User: How can a binder grip a site that sets an exposed, largely hydrophobic strand edge beside loops rich in basic and polar side chains? The target is a DUF4280 domain-containing protein from Paenibacillus, and the starting design is a 93-residue minibinder.

Target: MDKQFYVVRGADIFCDCGSHSRKLNLPESHGSYVNGKPMMNELDCVPEVNISKFGICNHPSNESGETIYLISMDGQQIQGKPCLPKLLGTSWSKTKTKVKVDGQSALTTESELYCALGGTIKFASNGQQEE

Starting binder: SPEEELAERKAFRAIKGLLQIRNRLQGGWSPSTIERMARLIVRELKRIRRERRLGFPKFAILSPKERIIYVVLLDAEGNTVEVPFKLEEFENQ

Modelled complex:
């Protein structure tokens, strides 16, 4: 089984309507590891625990909150309505159901989450690379 | 270190820019007030980064309604952390 397929803590995730990618958070390991890094499971989709906000949400239906302003460390400036994710369902989809991490299906680079506004959250990396 | 100094300058420019935006929206601050607030926020950010062992800043967010600047960084385990700076705590120093 290809170890590159599995997601570990710190994987890059993005929303196709969001302005910024984020690291997938895992405050406490589930106890399963790939190359010493903690694996994640289908329930690791809790806003403000696992899933950070993706900055500004550019989805046309987004009427969330007041305008916020963002400046990156390289000086790029954007503004818009904030990402306030309301996730559809209670788990990641497209998980590896035959591999369990703490009794739940393992997250993979093919796994997805869906936002109620219509955005899709996907992986840009598996998290296994050092930073 | 040169890397710490560069990161500090980048954070200062980003935070100052957000304060300038807030001032254009609502007013009430002189250019010297904005400069002082940015320096104070960067100094407090530096203290927090050392205490919590946080990495280099990635970007900053102004929420005008909340009157907060959030600075986004990674902790030592690679988790995303948002550090809030309430603007009212820096306006009169």
């Amino acid at each position: 089984m290809d170890k590159q397929f599995y997601v570990v803590r710190g994987a890059d995730i993005f929303c196709d309507c969001g302005s910024h990618s984020r690291k997938l958070n895992l405050p406490e390991s589930h106890g399963s590891y790939v190359n010493g890094k903690p694996m994640m499971n289908e329930l690791d989709c809790v806003p403000e625990v696992n899933i950070s906000k993706f900055g500004i949400c550019n989805h046309p239906s987004n009427e969330s909150g007041e305008t916020i302003y963002l400046i990156s460390m390289d000086g790029q400036q954007i503004q818009g309505k904030p990402c306030l994710p309301k996730l559809l369902g209670t788990s990641w989809s497209k998980t590896k159901t035959k591999v369990k991490v703490d009794g739940q299906s393992a997250l993979t680079t093919e796994s997805e989450l869906y936002c109620a506004l219509g955005g899709t959250i996907k992986f840009a990396s598996n998290g296994q690379q050092e930073e | 270190s040169p890397e710490e100094e560069l990161a500090e300058r980048k954070a200062f420019r980003a935070i100052k820019g957000l304060l300038q935006i807030r001032n254009r929206l609502q007013g009430g601050w002189s250019p010297s007030t904005i400069e002082r607030m940015a320096r104070l926020i960067v100094r407090e950010l530096k203290r927090i980064r050392r205490e919590r062992r946080l990495g280099f800043p990635k970007f900053a967010i102004l929420s005008p309604k909340e009157r907060i600047i959030y600075v986004v960084l990674l902790d030592a385990e690679g988790n995303t952390v948002e550090v809030p700076f309430k603007l009212e705590e820096f306006e009169n120093q």

Advisor: It has to satisfy backbone, nonpolar and polar groups together. The binder's first strand pairs with the target's edge at Tyr69, Ile71 and Met73, and its first helix covers those side chains. Its second and third strands and the loop between them meet target Arg9, Lys23, Asn25 and Leu26. All structures and binding outcomes here are computed, not measured. Each candidate is compared with the parent, the best design so far.

User: Is the I68T candidate predicted to bind the target more strongly?

Advisor: No, predicted binding is comparable, so the parent stays. Binder position 68, in the second strand, makes no lasting target contact as either isoleucine or threonine.

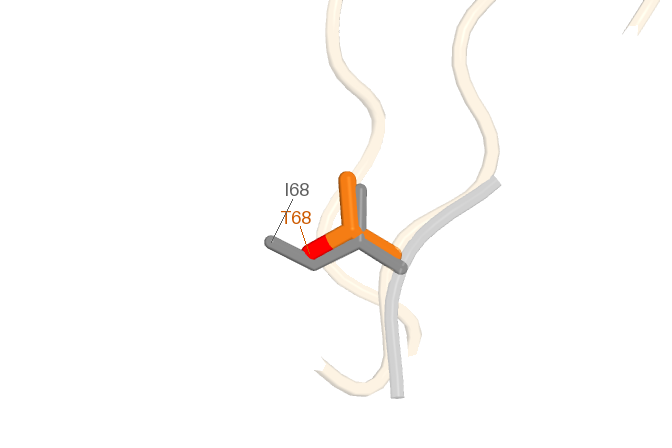
Close-up of I68T, with the old side chain gray and the new one orange; target residues, blue in close-ups, are too distant to appear. In every panel, a dashed line is a polar contact in that particular model; the discussion ignores those that don't recur across predictions.

User: Does L62I/P64Y do anything to binding at all?

Advisor: Yes, it weakens predicted binding. Ile62, in the binder's first strand, keeps leucine's backbone pairing and packing with target Tyr69. In the following loop, Tyr64 touches Tyr69 as proline does and adds a backbone hydrogen bond to target Glu66. These contacts don't explain the decline.

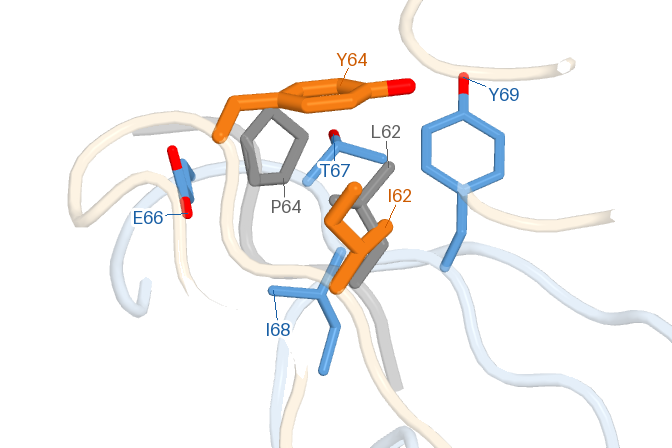
L62I/P64Y with target Glu66, Thr67, Ile68 and Tyr69.

User: If the parent acquires I68T/L74D, which direction does binding move?

Advisor: Sharply upward, in the prediction, and this becomes the parent. Thr68 still makes no steady contact and is neutral alone, which points to L74D in the second strand. Aspartate lies against target Lys23 as leucine does, but a small acidic group plausibly suits that basic neighbor better. Binder Glu77 and Thr80 also gain packing against target Arg9 and Arg22, respectively.

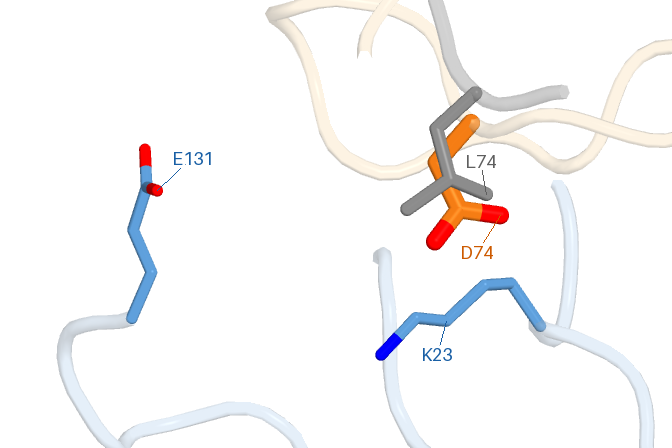
L74D with target Lys23 and Glu131.

User: Is K58R/S63R predicted to bind more strongly?

Advisor: No, it is predicted to bind far more weakly. In the first strand, Arg58 keeps the backbone pairing with target Met73, while Arg63 presses on target Ile68, which serine only grazes. The parent's salt bridge from binder Glu82 to target Arg22 disappears. Extra positive charge near a basic site may hurt, but neither mutation is isolated.

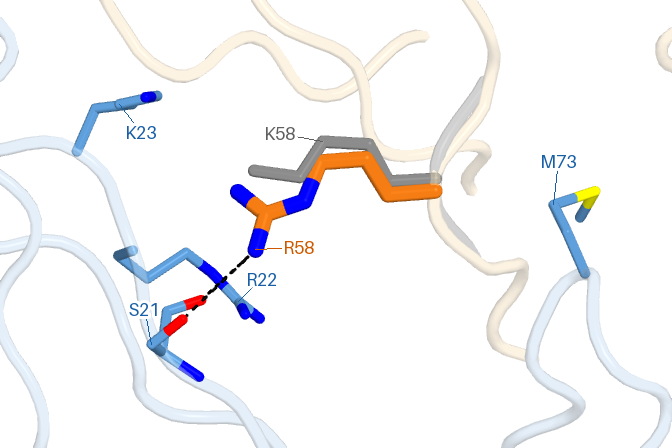
K58R with target Ser21, Arg22, Lys23 and Met73.

User: Does L18V/S63N do anything to binding?

Advisor: Not really, it is predicted to be neutral and isn't kept. In the first helix, the shorter Val18 holds target Ile71 but loses Tyr69, while Asn63 gains contact with target Ile68. The binder's Glu82 salt bridge goes here too, so it seems dispensable.

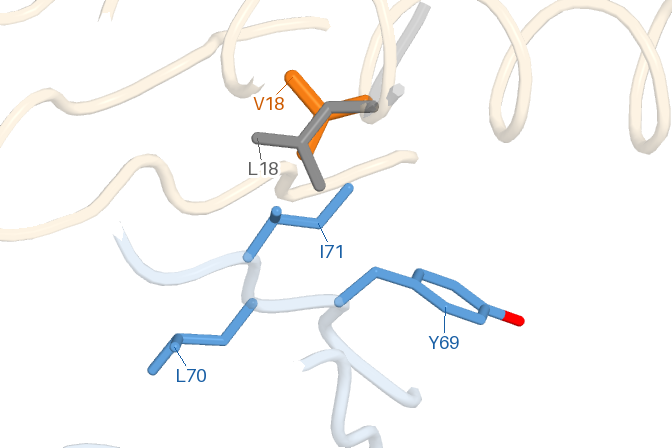
L18V with target Tyr69, Leu70 and Ile71.

User: Which way would binding move with P64L?

Advisor: Downward, by the prediction. Leucine rests on target Tyr69 as proline does, and binder Thr80 gains contact with target Ser52, so the contacts offer no clear cause. Proline's rigidity may help shape this loop, which also fits the candidate carrying P64Y.

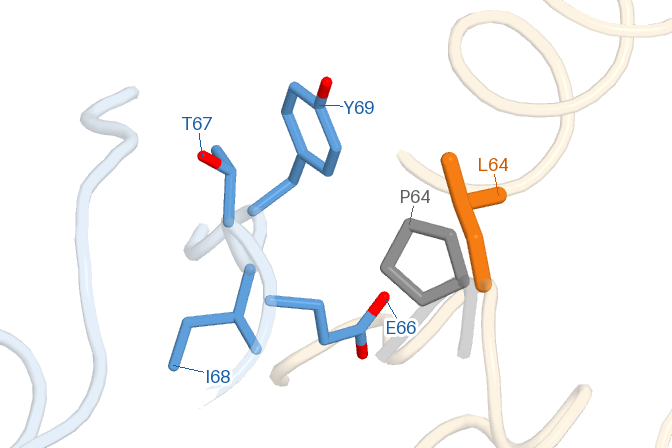
P64L with target Glu66, Thr67, Ile68 and Tyr69.

User: Is D74E/E77N expected to bind more strongly?

Advisor: No, it is expected to bind much more weakly. Glu74 still lies against target Lys23. In the binder's loop, Asn77 touches target Arg9 but lacks glutamate's salt bridge and backbone hydrogen bond to it. Either mutation could be responsible.

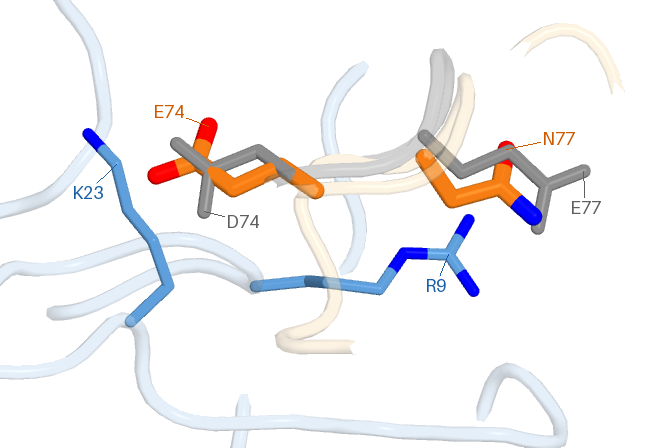
D74E/E77N with target Arg9 and Lys23.

User: Does L25I/D74E affect binding?

Advisor: Yes, it greatly weakens modelled binding. Ile25, in the first helix, retains contact with target Tyr69, and Glu74 with target Lys23, though the binder's Glu82 salt bridge is lost. Since D74E preserves charge, its added length is a possible culprit.

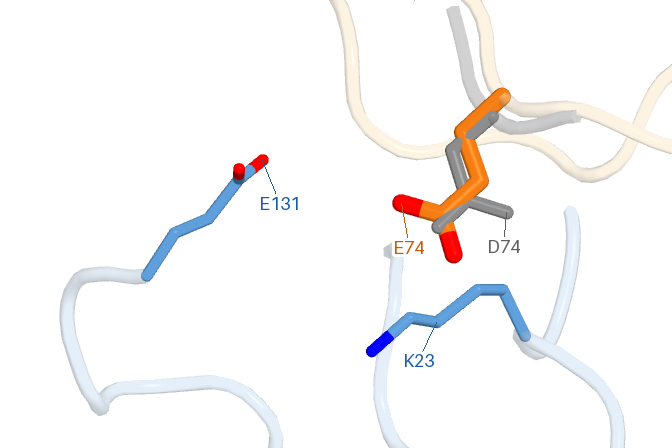
D74E with target Lys23 and Glu131.

User: Suppose the parent acquires I41M/D74E. Where does binding go?

Advisor: Far downward, as computed. Position 41, in the second helix, has no steady target contact before or after. Glu74 touches target Lys23 but now also approaches the like-charged target Glu131. Binder Glu77 loses its backbone hydrogen bond, and Glu82 its salt bridge. D74E's poor showing with different partners suggests that glutamate fits badly, though it is never tested alone.

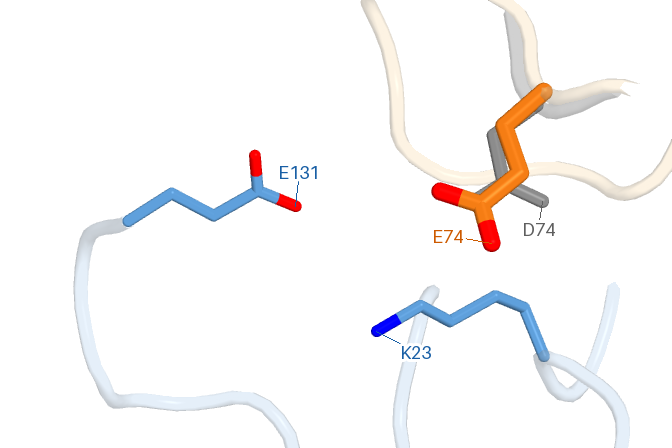
D74E with target Lys23 and Glu131.

User: Is A14F predicted to bind more strongly?

Advisor: No, the prediction is about level, and alanine stays. From the first helix, Ala14 touches target Ile71 and Met73. Phenylalanine also reaches target Ser72 and Gly75, while binder Glu77 loses its packing on target Arg9. Covering more surface here brings no net gain.

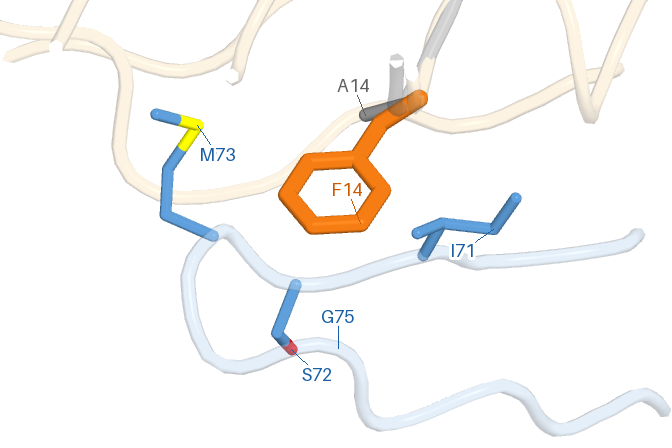
A14F with target Ile71, Ser72, Met73 and Gly75.

User: Does L25P/N79H change binding at all?

Advisor: Yes, predicted binding falls steeply. Pro25 loses leucine's contact with target Tyr69 and may distort the helix. In the third strand, His79 stays against target Asn25 but lacks asparagine's hydrogen bond to the backbone of target Leu26. Binder Glu77 and Glu82 also lose contacts, and the blame can't be divided.

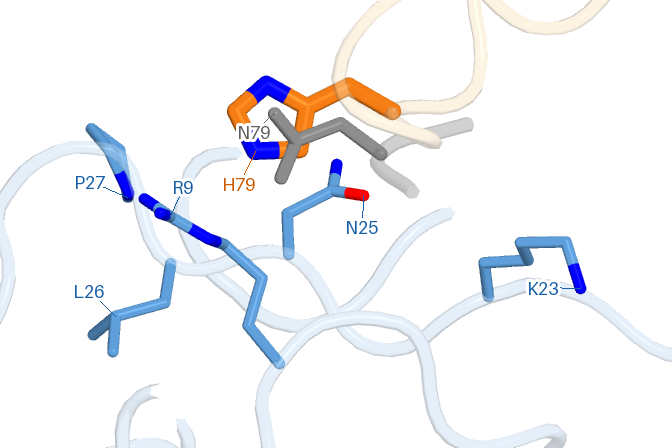
N79H with target Arg9, Asn25 and Leu26.

User: In which direction would E77D/N79Y move binding?

Advisor: Strongly downward, according to the prediction. The shorter Asp77 gives up all of glutamate's contacts with target Arg9. Tyr79 lies against target Arg9 and Asn25, but the hydrogen bond to target Leu26 is again missing. Added bulk apparently cannot replace these polar interactions.

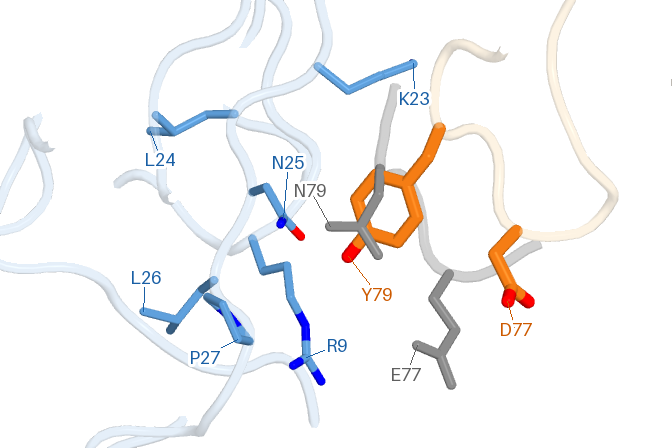
E77D/N79Y with target Arg9, Asn25 and Leu26.

User: Is D74Y/N79Q predicted to bind more strongly?

Advisor: No, predicted binding is far weaker. Tyr74 touches target Lys23 without offering a negative charge. Gln79 keeps an amide and touches target Asn25, yet misses the Leu26 backbone, perhaps because it is too long. Binder Thr80 and Glu82 also lose hold of target Arg22. Both mutations may contribute.

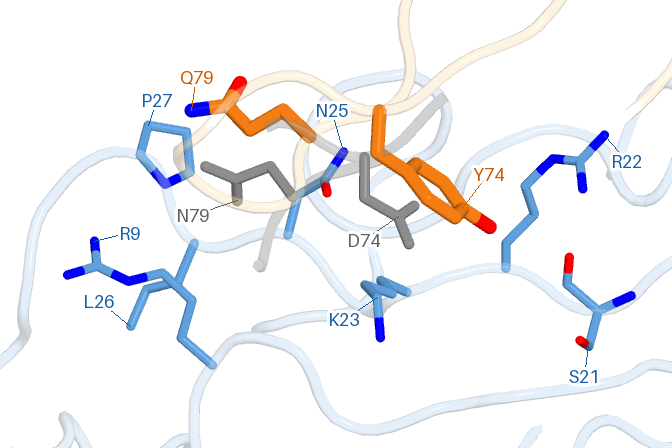
D74Y/N79Q with target Arg22, Lys23, Asn25 and Leu26.

User: Does F59D do anything to binding?

Advisor: Yes, it strengthens predicted binding, and it joins I68T/L74D in the parent. In the first strand, Phe59 lies against target His20, Leu70 and Ser72. Aspartate gives up His20, keeps the other two and forms a salt bridge with target Arg22, which binder Glu82 releases. Pairing that arginine directly from the docked strand is probably worth more than the aromatic ring.

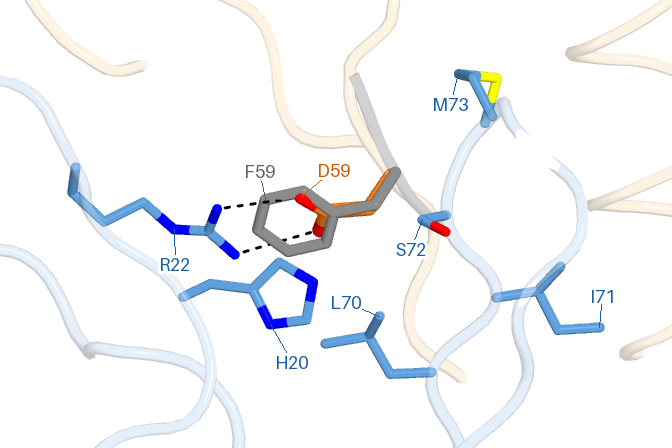
F59D with target His20, Arg22, Leu70 and Ser72.

User: If this parent acquires A14Y/P57V, which way does binding move?

Advisor: A long way down, as modelled. Tyr14 keeps alanine's contact with target Ile71 but not Met73, and Val57, in the loop before the first strand, loses proline's contact with that same methionine. Uncovering Met73 is a plausible cause, though neither mutation is isolated.

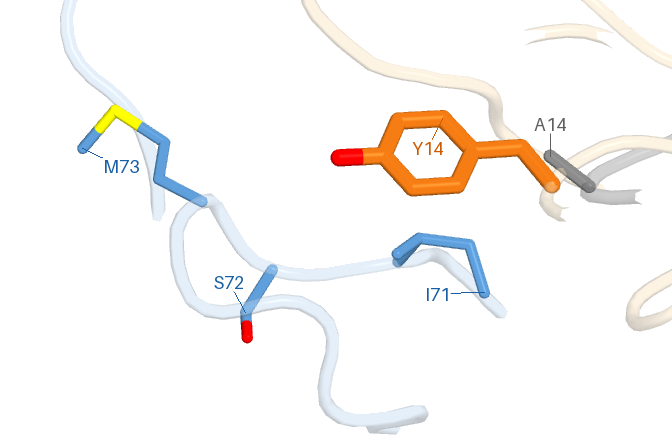
A14Y with target Ile71, Ser72 and Met73.

User: Is L73A/E77K expected to bind more strongly?

Advisor: No, expected binding is comparable, so the parent stands. Binder position 73, in the second strand, has no steady target contact either way. Lys77 keeps the packing and backbone hydrogen bond with target Arg9 despite their like charges. Glu77 makes no salt bridge in this parent, which may explain why charge reversal is tolerated.

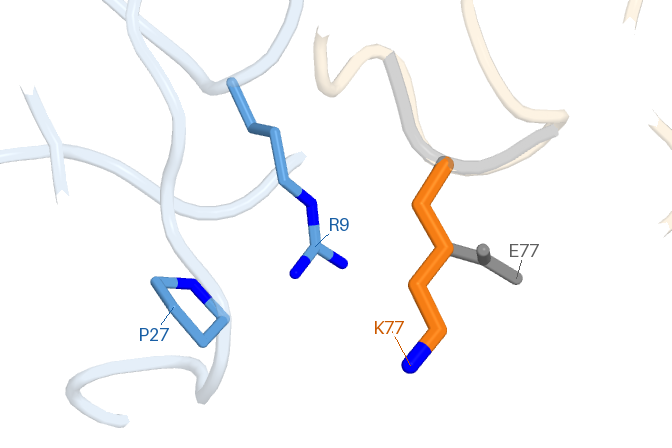
E77K with target Arg9 and Pro27.

User: Does N79S have any effect on binding?

Advisor: Yes, it severely weakens computed binding. Serine still touches target Asn25 but makes no hydrogen bond to target Leu26, and binder Glu77 loses its backbone bond to target Arg9. This lone mutation suggests that asparagine's exact reach anchors the region, consistent with the histidine, tyrosine and glutamine candidates.

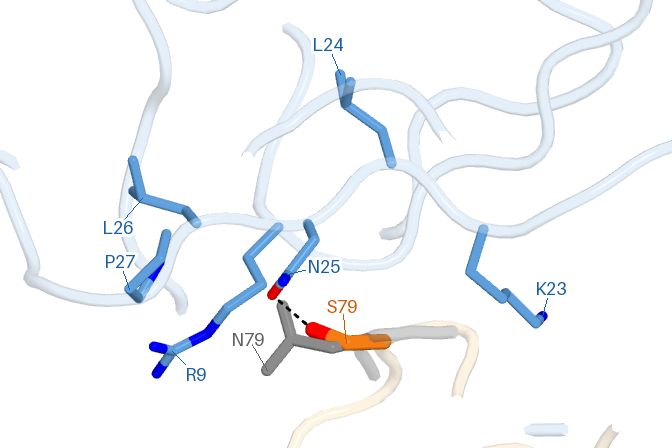
N79S with target Arg9, Asn25 and Leu26.

User: Where would binding move with A60F?

Advisor: Probably nowhere; the prediction stays flat and alanine remains. Phe60 preserves the first strand's backbone pairing with target Ile71 and adds contact with target Met73. Meanwhile binder Asp59 trades target Leu70 and Ser72 for His20, so gains and losses may cancel.

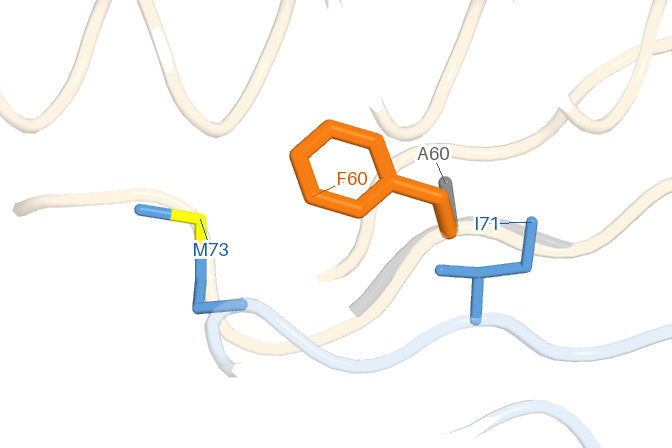
A60F with target Ile71 and Met73.

User: Is I21V/L25S predicted to bind more strongly?

Advisor: No, it is predicted to bind about equally and isn't carried forward. In the first helix, Val21 still touches target Tyr69, while Ser25 loses that contact. Leu25's packing thus seems expendable, suggesting that L25P/N79H suffers from proline's backbone effects or from losing Asn79.

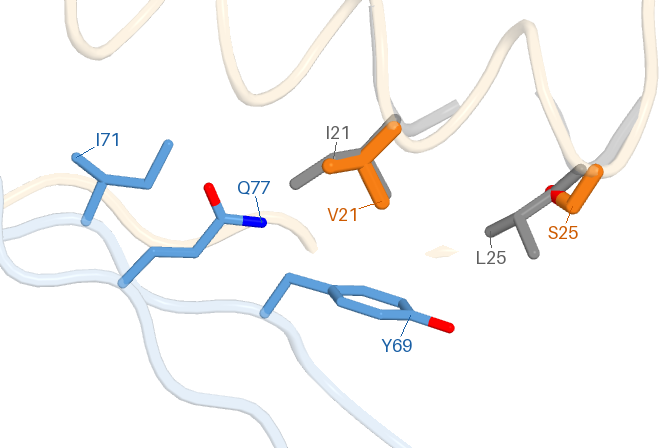
I21V/L25S with target Tyr69, Ile71 and Gln77.

User: Which design is best overall, and what does this target want from a binder?

Advisor: The best is F59D/I68T/L74D, which has a confidently modelled interface and is predicted to bind far better than the start.

Final binder: SPEEELAERKAFRAIKGLLQIRNRLQGGWSPSTIERMARLIVRELKRIRRERRLGFPKDAILSPKERTIYVVLDDAEGNTVEVPFKLEEFENQ

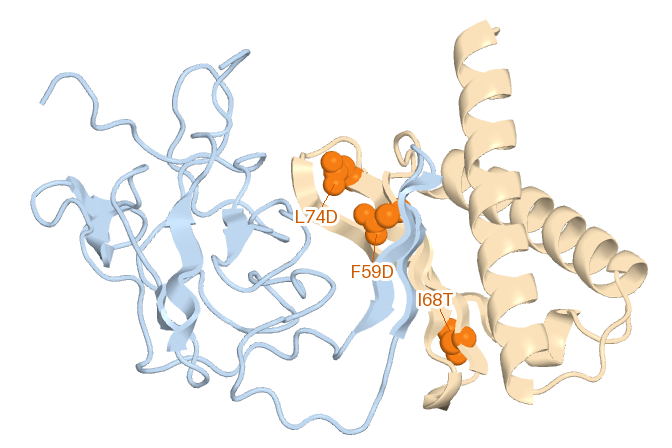
The final complex, with the target pale blue, the binder pale orange and the side chains of F59D/I68T/L74D as orange spheres.

The predictions favor a binder strand whose backbone, at positions 58, 60 and 62, pairs with target Met73, Ile71 and Tyr69. Nonpolar binder residues, including Ala14, Leu18, Ile21, Pro57 and Pro64, cover those side chains. Modest trimming of the helix side chains is tolerated, and phenylalanine at 14 or 60 brings no gain.

Against the target's loops, they favor short, precisely placed polar groups: aspartate at 59 for target Arg22, aspartate at 74 beside target Lys23, and asparagine at 79 for the backbone of target Leu26. They argue against replacing binder Asn79 or Pro64 and, less certainly because the mutations come in pairs, against lengthening Asp74, placing arginines at 58 and 63, or uncovering target Met73.